Interviewer: We have two sequences to work from. The target, a nucleotidyltransferase domain-containing protein from Candidatus Woesearchaeota archaeon: MEGAIANANTEKNRVLQKLPGFVRKVVEDIKKNEKVVAIILFGSWTKGRVTPLSDIDLAVIIKEPDPKTEAEIGSMCSRMIDISLFHKLPVYIQHSILKDGIVLYLKKEDEDFYKEVVLKVIRNYLEMEWIYRKRLKEVFG
The starting binder, a 65-residue minibinder: MTEEFVKFVNEVFKYVDKQLDKIFNKDDKDEDEVSEKLSELIDKVEELHDDFFEIMFKSFGIDDQ

Computed backbone of the complex, before any changes:
């Protein structure tokens, strides 16, 4: 029991500790849903465009999504926290989140699922970029 | 052309799968470390894609519009 508490205090401190306490509270509430695989910080916070009015953007990866789970997770937003369901985002946004986002939580038991999400997004992104670049070459040479 | 792209995608998946295994099989990893390693991996995938596309451009040329 004591070892687990000490590990929690020392292992996950860098970015999550820098976030306001109400953000950490929302992250902890989202984690309680057993279908949540990961919570990823993205958007202006990760790109250095933070202003006093900036919202905090959280992407949530869930397994086996259903309307009830989606509604429950989506309702956990607050005045300054936007929650996005990762599977509903456009491919270029999914790719950007995986590349530049900061993982705040990753469920250890679901690491295989997370790997599958990464592979799927990479494939979709490569296919999208291949088509786009071919069309640019056909138009502009 | 489609055949070459499919082969490229398959080779990238094989590479990414191995790298993901390295990221997640490391003892005492934390979420910040996962974020950093995944960013590096995706940068490399983008580099491989750029290189592949450049090779295809040189090999097949660009139609003059």
């Amino acid at each position: 029991m004591e070892g687990a508490i000490a590990n929690a205090n020392t292992e996950k401190n860098r970015v999550l500790q820098k976030l306001p306490g109400f953000v950490r509270k929302v992250v902890e509430d989202i984690k309680k849903n057993e279908k949540v695989v990961a919570i990823i910080l993205f958007g202006s916070w990760t790109k250095g465009r933070v202003t006093p009015l900036s919202d905090i953007d959280l992407a949530v990866i869930i397994k086996e999504p259903d309307p009830k789970t989606e509604a429950e997770i989506g309702s956990m937003c607050s005045r300054m926290i936007d929650i996005s369901l990762f599977h509903k985002l456009p491919v270029y946004i999914q790719h950007s989140i995986l590349k530049d986002g900061i993982v705040l939580y990753l469920k250890k038991e679901d690491e295989d699922f997370y790997k599958e999400v990464v592979l799927k997004v990479i494939r979709n992104y490569l296919e999208m970029e291949w088509i786009y670049r071919k069309r640019l070459k056909e138009v502009f040479g | 052309m489609t055949e070459e792209f499919v082969k490229f995608v398959n080779e990238v998946f094989k590479y990414v799968d191995k790298q993901l295994d390295k990221i997640f099989n490391k003892d005492d990893k934390d979420e910040d470390e996962v974020s950093e390693k995944l960013s590096e991996l995706i940068d490399k995938v983008e580099e491989l894609h750029d290189d592949f596309f450049e090779i295809m451009f040189k090999s097949f040329g660009i139609d003059d519009q």
What does the binding site look like?

Designer: It has two parts. The target's long helix, from about Lys115 to Lys137, shows nonpolar side chains (Leu119, Ile122, Leu126, Trp130) among basic ones (Arg123, Arg133, Lys134). Beside it lie a short helix, with His95, Leu98 and Lys99, and a strand, Ile102 to Leu106. The binder lays two helices across this surface. Helix 1 brings mostly nonpolar residues. Helix 2 mixes them with acids and two serines, Ser35 and Ser39, whose side chains hydrogen-bond to the backbone of target Val103 and Lys99. All structures and binding outcomes here are computed from modelled complexes; nothing is measured. A mutant becomes the incumbent only if it scores above the current one.

Interviewer: The first mutant is S35L + F53M, both on helix 2. How does it fare?

Designer: It scores far below the incumbent, which stays. Ser35 hydrogen-bonds to the backbone of target Val103, and Phe53 packs against Trp130, Arg133 and Lys134. The model can't place the mutant reliably, so its new contacts are unreadable. Leucine can't hydrogen-bond through its side chain, which probably hurts, but the two substitutions aren't separated.

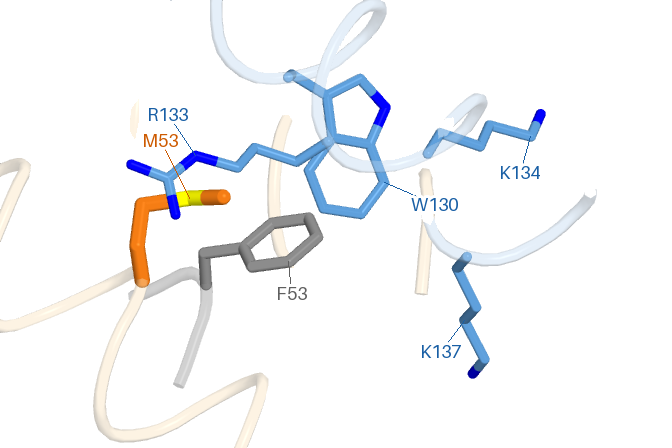
F53M beside target residues Trp130, Arg133, Lys134 and Lys137, with the old side chain gray, the new one orange and the target blue. These views use one predicted model apiece and draw its polar contacts as dashes; the text goes by what most predictions agree on, which may be fewer bonds.

Interviewer: Next, V9A + E31D: one substitution on helix 1, one at the start of helix 2.

Designer: This pair is predicted to weaken binding. Val9 touches target Arg123, and Ala9 has no steady contact. Glu31 lies along Val103, Leu104 and Tyr105, while Asp31 keeps only Val103. Both new side chains are shorter, so lost reach is a likely reason.

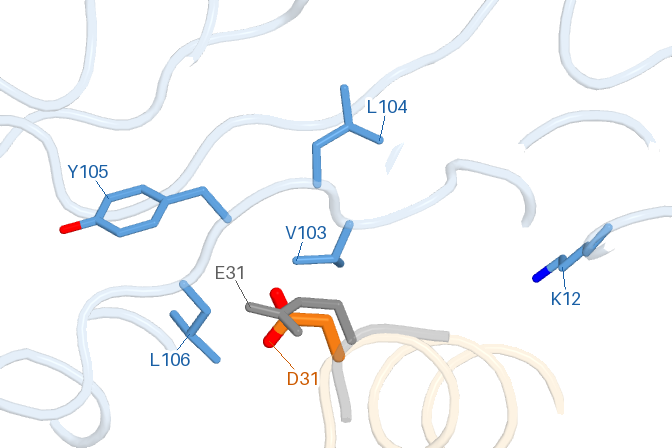
E31D near target residues Val103, Leu104 and Tyr105, with Lys12 and Leu106 nearby.

Interviewer: K29F + D50I replaces a charge in the loop between the helices and another on helix 2. What happens?

Designer: The mutant scores far below the incumbent. Lys29 pairs with target Glu111, though it also sits near the like-charged Lys108; Asp50 pairs with Arg133. Neither new side chain can form a salt bridge. The whole pose shifts, leaving Phe29 against Lys137, and Val9, Glu46 and His49 lose contacts too. Losing two charge pairs is the simplest reading.

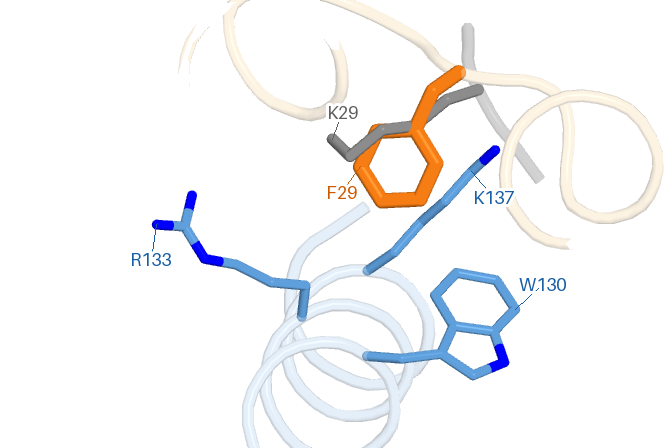
K29F near target residues Trp130, Arg133 and Lys137, with the old binder laid onto the new pose.

Interviewer: D30N + E31D changes two neighbours where the loop meets helix 2. Does it matter?

Designer: Yes, it scores below the incumbent. Position 30 has no steady target contact before or after. Asp31 only grazes the strand that Glu31 packs against, so the shorter acid is the likelier culprit, though the pair is tested together.

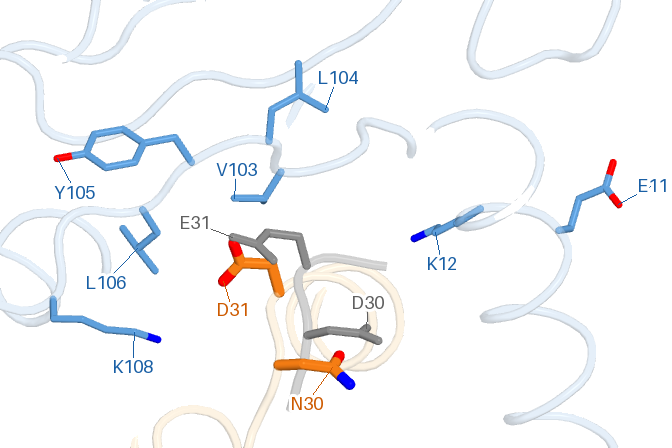
E31D and D30N near target residues Lys12, Val103, Leu104, Tyr105 and Lys108.

Interviewer: And K29E + S35I?

Designer: Binding is predicted to weaken greatly. Glu29 would face target Glu111, acid against acid, where Lys29 forms a salt bridge. Ile35 can't replace the serine's hydrogen bond to the Val103 backbone. No reliable pose emerges, so either change could be to blame.

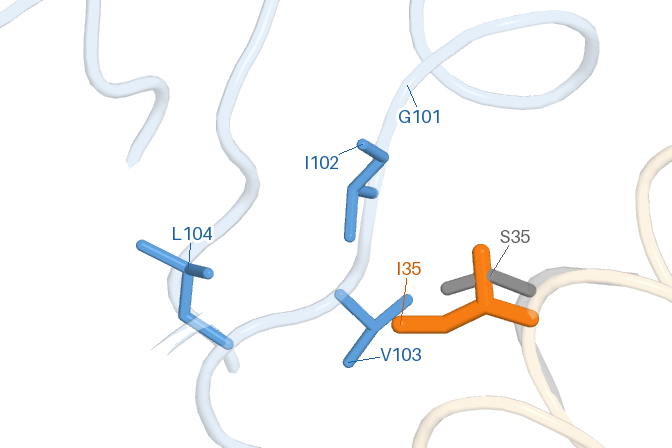
S35I near target residues Gly101, Ile102, Val103 and Leu104, laid onto the earlier design's pose.

Interviewer: S35K + D43N puts a long, charged side chain at 35 and removes a charge at 43, both on helix 2. The result?

Designer: Again far below the incumbent. Asp43 pairs with target Lys99, and neutral asparagine gives up that salt bridge. Lysine is much bulkier than the serine beside Val103. The mutant's own placement is too uncertain to show which matters more.

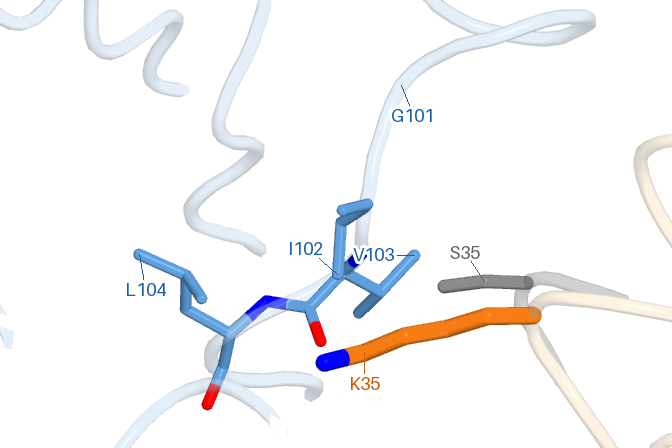
S35K near target residues Gly101, Ile102, Val103 and Leu104, laid onto the earlier design's pose.

Interviewer: V12A + E31G trims one side chain on helix 1 and removes another on helix 2.

Designer: It scores below the incumbent. Val12 loses its packing on target Leu126, Gly31 only brushes Val103, and Phe24 lets go of Lys115. Binder Asp17 gains a salt bridge with Lys115, but that evidently doesn't compensate. The shared theme is lost side-chain surface.

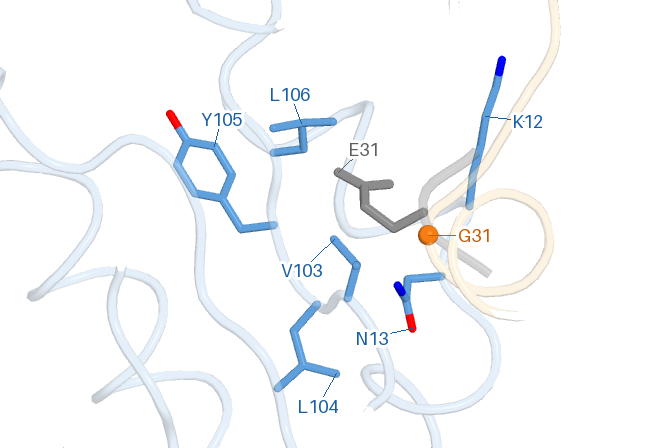
E31G near target residues Asn13, Val103, Leu104 and Tyr105.

Interviewer: With D50R + F53Y, helix 2 gets a reversed charge and an added hydroxyl. What follows?

Designer: Predicted binding weakens. Asp50 attracts target Arg133; Arg50 carries the same charge as Arg133 and finds no steady contact. Tyr53 keeps Arg133 but loses Trp130 and Lys134, and Glu46 and His49 each lose a contact. Like charges at 50 probably contribute.

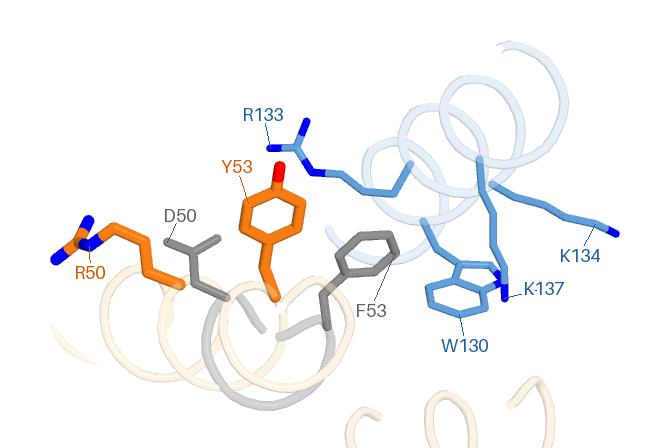
F53Y and D50R near target residues Trp130, Arg133, Lys134 and Lys137.

Interviewer: K29N + E31D shortens both ends of that loop-to-helix stretch. Any better?

Designer: No, it falls far below the incumbent. Neutral Asn29 can't keep the salt bridge with target Glu111 and merely grazes Lys108, while Asp31 holds only Val103. New contacts from Asp32 to Lys12 and from Phe57 to Trp130 don't make up for this.

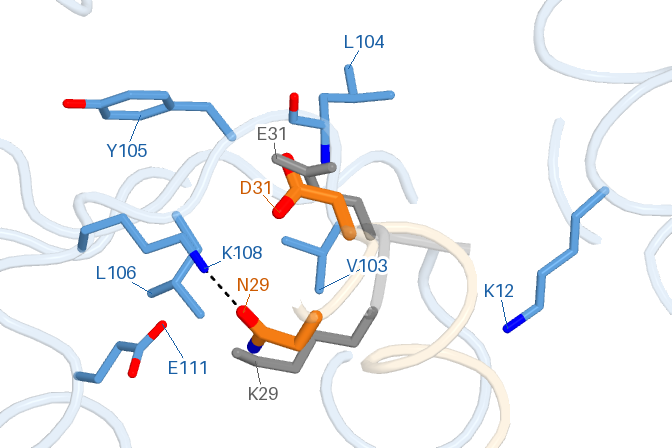
E31D and K29N near target residues Val103, Leu104, Tyr105, Lys108 and Glu111.

Interviewer: What about F5L + E31A, one substitution on each helix?

Designer: The mutant scores below the incumbent. Leu5 keeps target Trp130 but drops Leu126 and Glu127, and Ala31 reaches only Val103. Asn10 gains a hydrogen bond to Arg123, and Asp17 packs on Leu119, without rescuing the result. Smaller side chains covering less of the target is a fair inference.

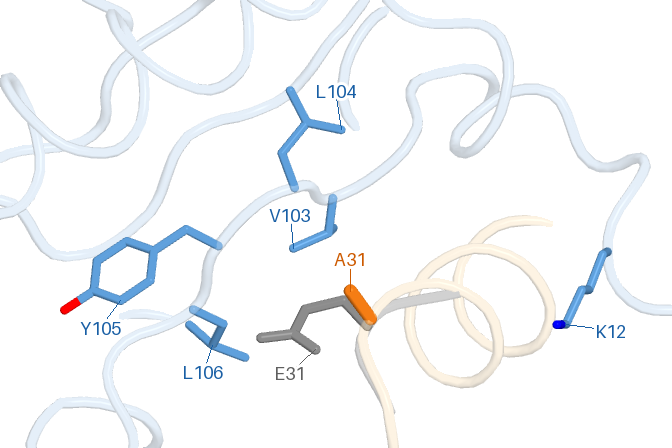
E31A near target residues Val103, Leu104 and Tyr105.

Interviewer: F53E + I62W puts an acid on helix 2 near basic residues, and a large aromatic in the tail.

Designer: It scores far below the incumbent. Phe53 touches Arg133 and Lys134, which might welcome an acid, but also Trp130, where a charged side chain is a poor substitute for a ring. Ile62 packs on Lys137. The mutant's pose is unreliable, so Trp62's share is unknown.

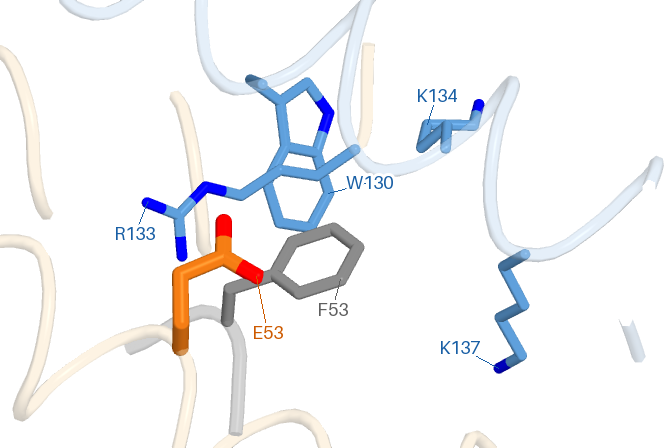
F53E near target residues Trp130, Arg133, Lys134 and Lys137.

Interviewer: Now F8I + F24A, both on helix 1.

Designer: Predicted binding is far weaker. Phe8 packs on target Leu126, and Phe24 covers Leu106, Glu111, Tyr114 and Lys115. Alanine is too small to cover that patch, a plausible cause, but no trustworthy pose shows what replaces these contacts.

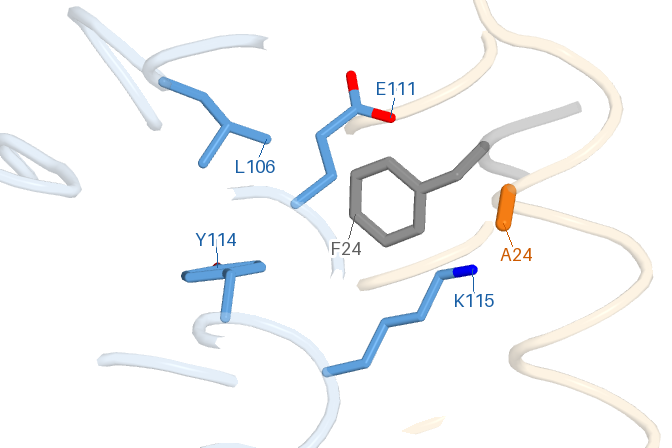
F24A near target residues Leu106, Glu111, Tyr114 and Lys115, laid onto the earlier design's pose.

Interviewer: L38F + M56V swaps one nonpolar residue for another at two places on helix 2. Is that tolerated?

Designer: It isn't: the mutant scores far below the incumbent. Leu38 sits among target Leu98, Tyr114 and Val118, and Met56 against Trp130. Phenylalanine may be too bulky for its spot and valine too short for its own, but without a dependable pose that stays a guess.

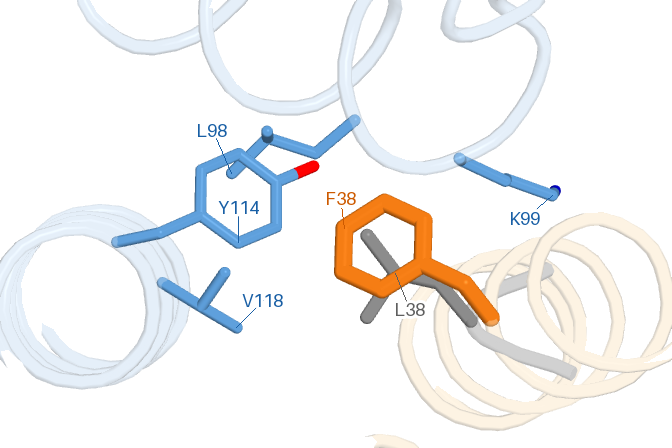
L38F near target residues Leu98, Lys99, Tyr114 and Val118, laid onto the earlier design's pose.

Interviewer: M1S + I42F makes the first residue polar and enlarges a nonpolar one on helix 2.

Designer: This one also lands far below the incumbent. Ser1 hardly touches Trp130, which Met1 packs against. Phe42 keeps His95, Leu98 and Lys99 and adds Val118 and Ile122, yet Leu38 loses Leu98 and Val118, and Glu46 loses its hydrogen bond to His95. The larger ring probably gains contacts at its neighbours' expense.

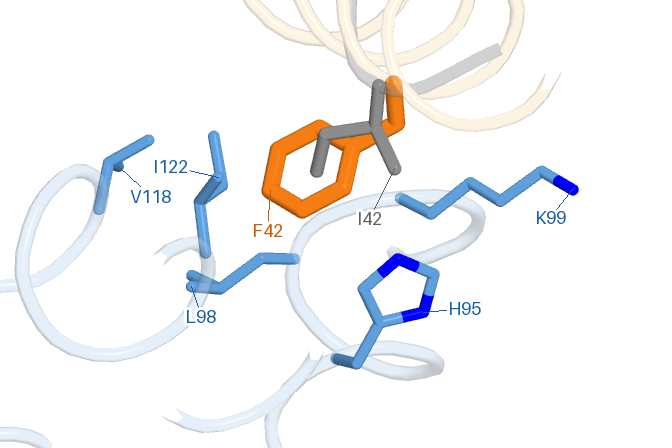
I42F near target residues His95, Leu98, Lys99, Val118 and Ile122.

Interviewer: D32Y + I62M trades an acid on helix 2 for an aromatic, and changes the tail residue.

Designer: It scores above the incumbent and replaces it, so Tyr32 and Met62 carry forward. Asp32 packs on target Arg14; Tyr32 packs on Asn13 and Leu16 instead. Met62 touches Lys137 less than Ile62 does, so the gain more likely comes from the tyrosine's larger, partly nonpolar surface, though the pair isn't split.

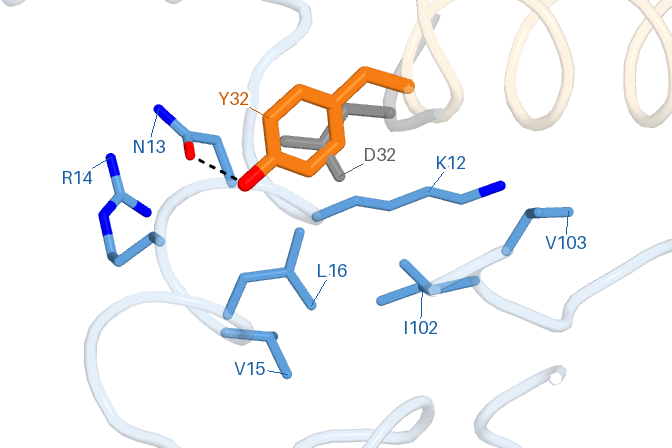
D32Y near target residues Asn13, Arg14 and Leu16.

Interviewer: On that new incumbent comes V9L + E31L, a leucine on each helix.

Designer: Binding is predicted to strengthen, and both leucines are kept. Leu31 holds the same target residues as Glu31, Val103 and Tyr105, without placing a charge against a largely nonpolar strand. Leu9 moves from Arg123 to Leu126. Glu46 gains packing on His95, while Met1 and Phe13 each lose a contact. Nonpolar surface of sufficient length is the likely benefit.

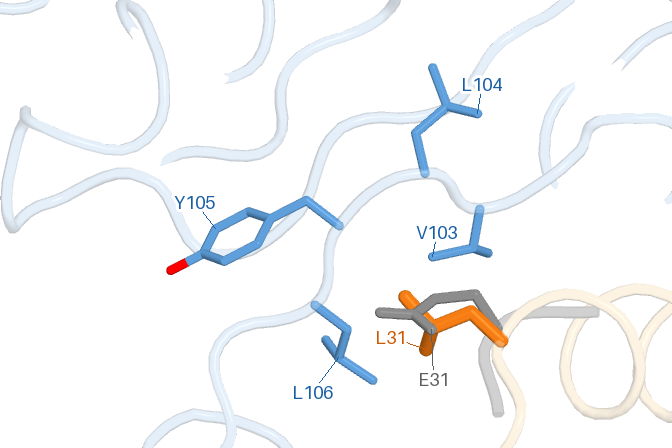
E31L near target residues Val103, Leu104, Tyr105 and Leu106.

Interviewer: Then F13L + F24L, which replaces two aromatics on helix 1.

Designer: This mutant scores above the incumbent and takes its place. Leu13 still packs on target Arg123. Leu24 keeps only Tyr114 of Phe24's four contacts, and Leu38 loses Tyr114. In return, Leu9 regains Arg123 and Asp17 forms a salt bridge with Lys115, although it also sits near the like-charged Glu116. That salt bridge may help, but the contacts don't fully explain the gain.

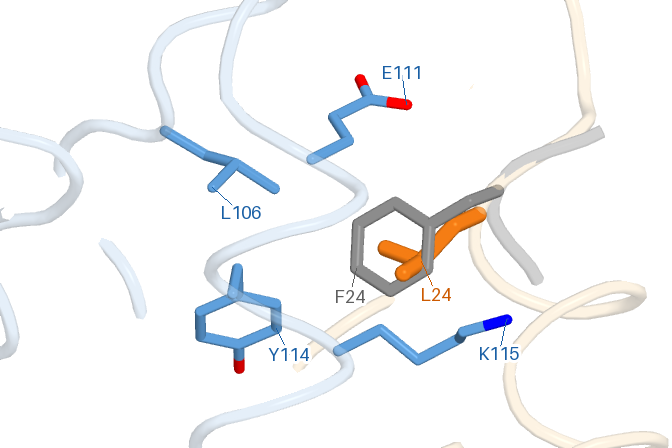
F24L near target residues Leu106, Glu111, Tyr114 and Lys115.

Interviewer: Which design is best overall?

Designer: That last mutant, which carries D32Y + I62M + V9L + E31L + F13L + F24L and is predicted to bind far more strongly than the start: MTEEFVKFLNEVLKYVDKQLDKILNKDDKDLYEVSEKLSELIDKVEELHDDFFEIMFKSFGMDDQ

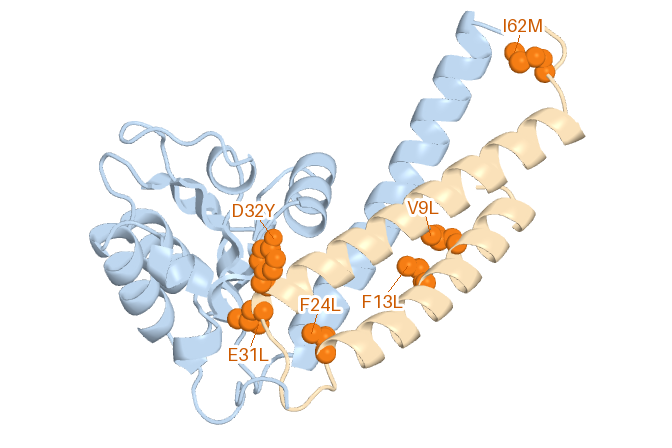
The whole final complex, with the target pale blue, the binder pale orange and the side chains that differ from the start shown as orange spheres.

Interviewer: So what does this target want from a binder?

Designer: The predictions favor a nonpolar helix 1, with leucine at 9, 13 and 24 and phenylalanine at 5, set against Leu126, Arg123, Tyr114 and Trp130. At 24, leucine does well where alanine does badly, each alongside another change. On helix 2, position 31 favors a long nonpolar side chain over the strand: leucine gains, while aspartate, glycine and alanine all appear in weaker mutants. Tyrosine suits 32. Ser35 looks worth keeping, since leucine, isoleucine and lysine there all accompany large losses. So does Phe53, where methionine, tyrosine and glutamate all fare worse.

Charges should complement the target: lysine at 29 for Glu111, and acids at 43 and 50 for Lys99 and Arg133. What to avoid is a lost or reversed charge at those positions, a shortened side chain at 31, and extra bulk at 38 or 42. Since every mutant pairs two substitutions, these are leanings rather than proofs, and whether any of these designs really binds is unknown.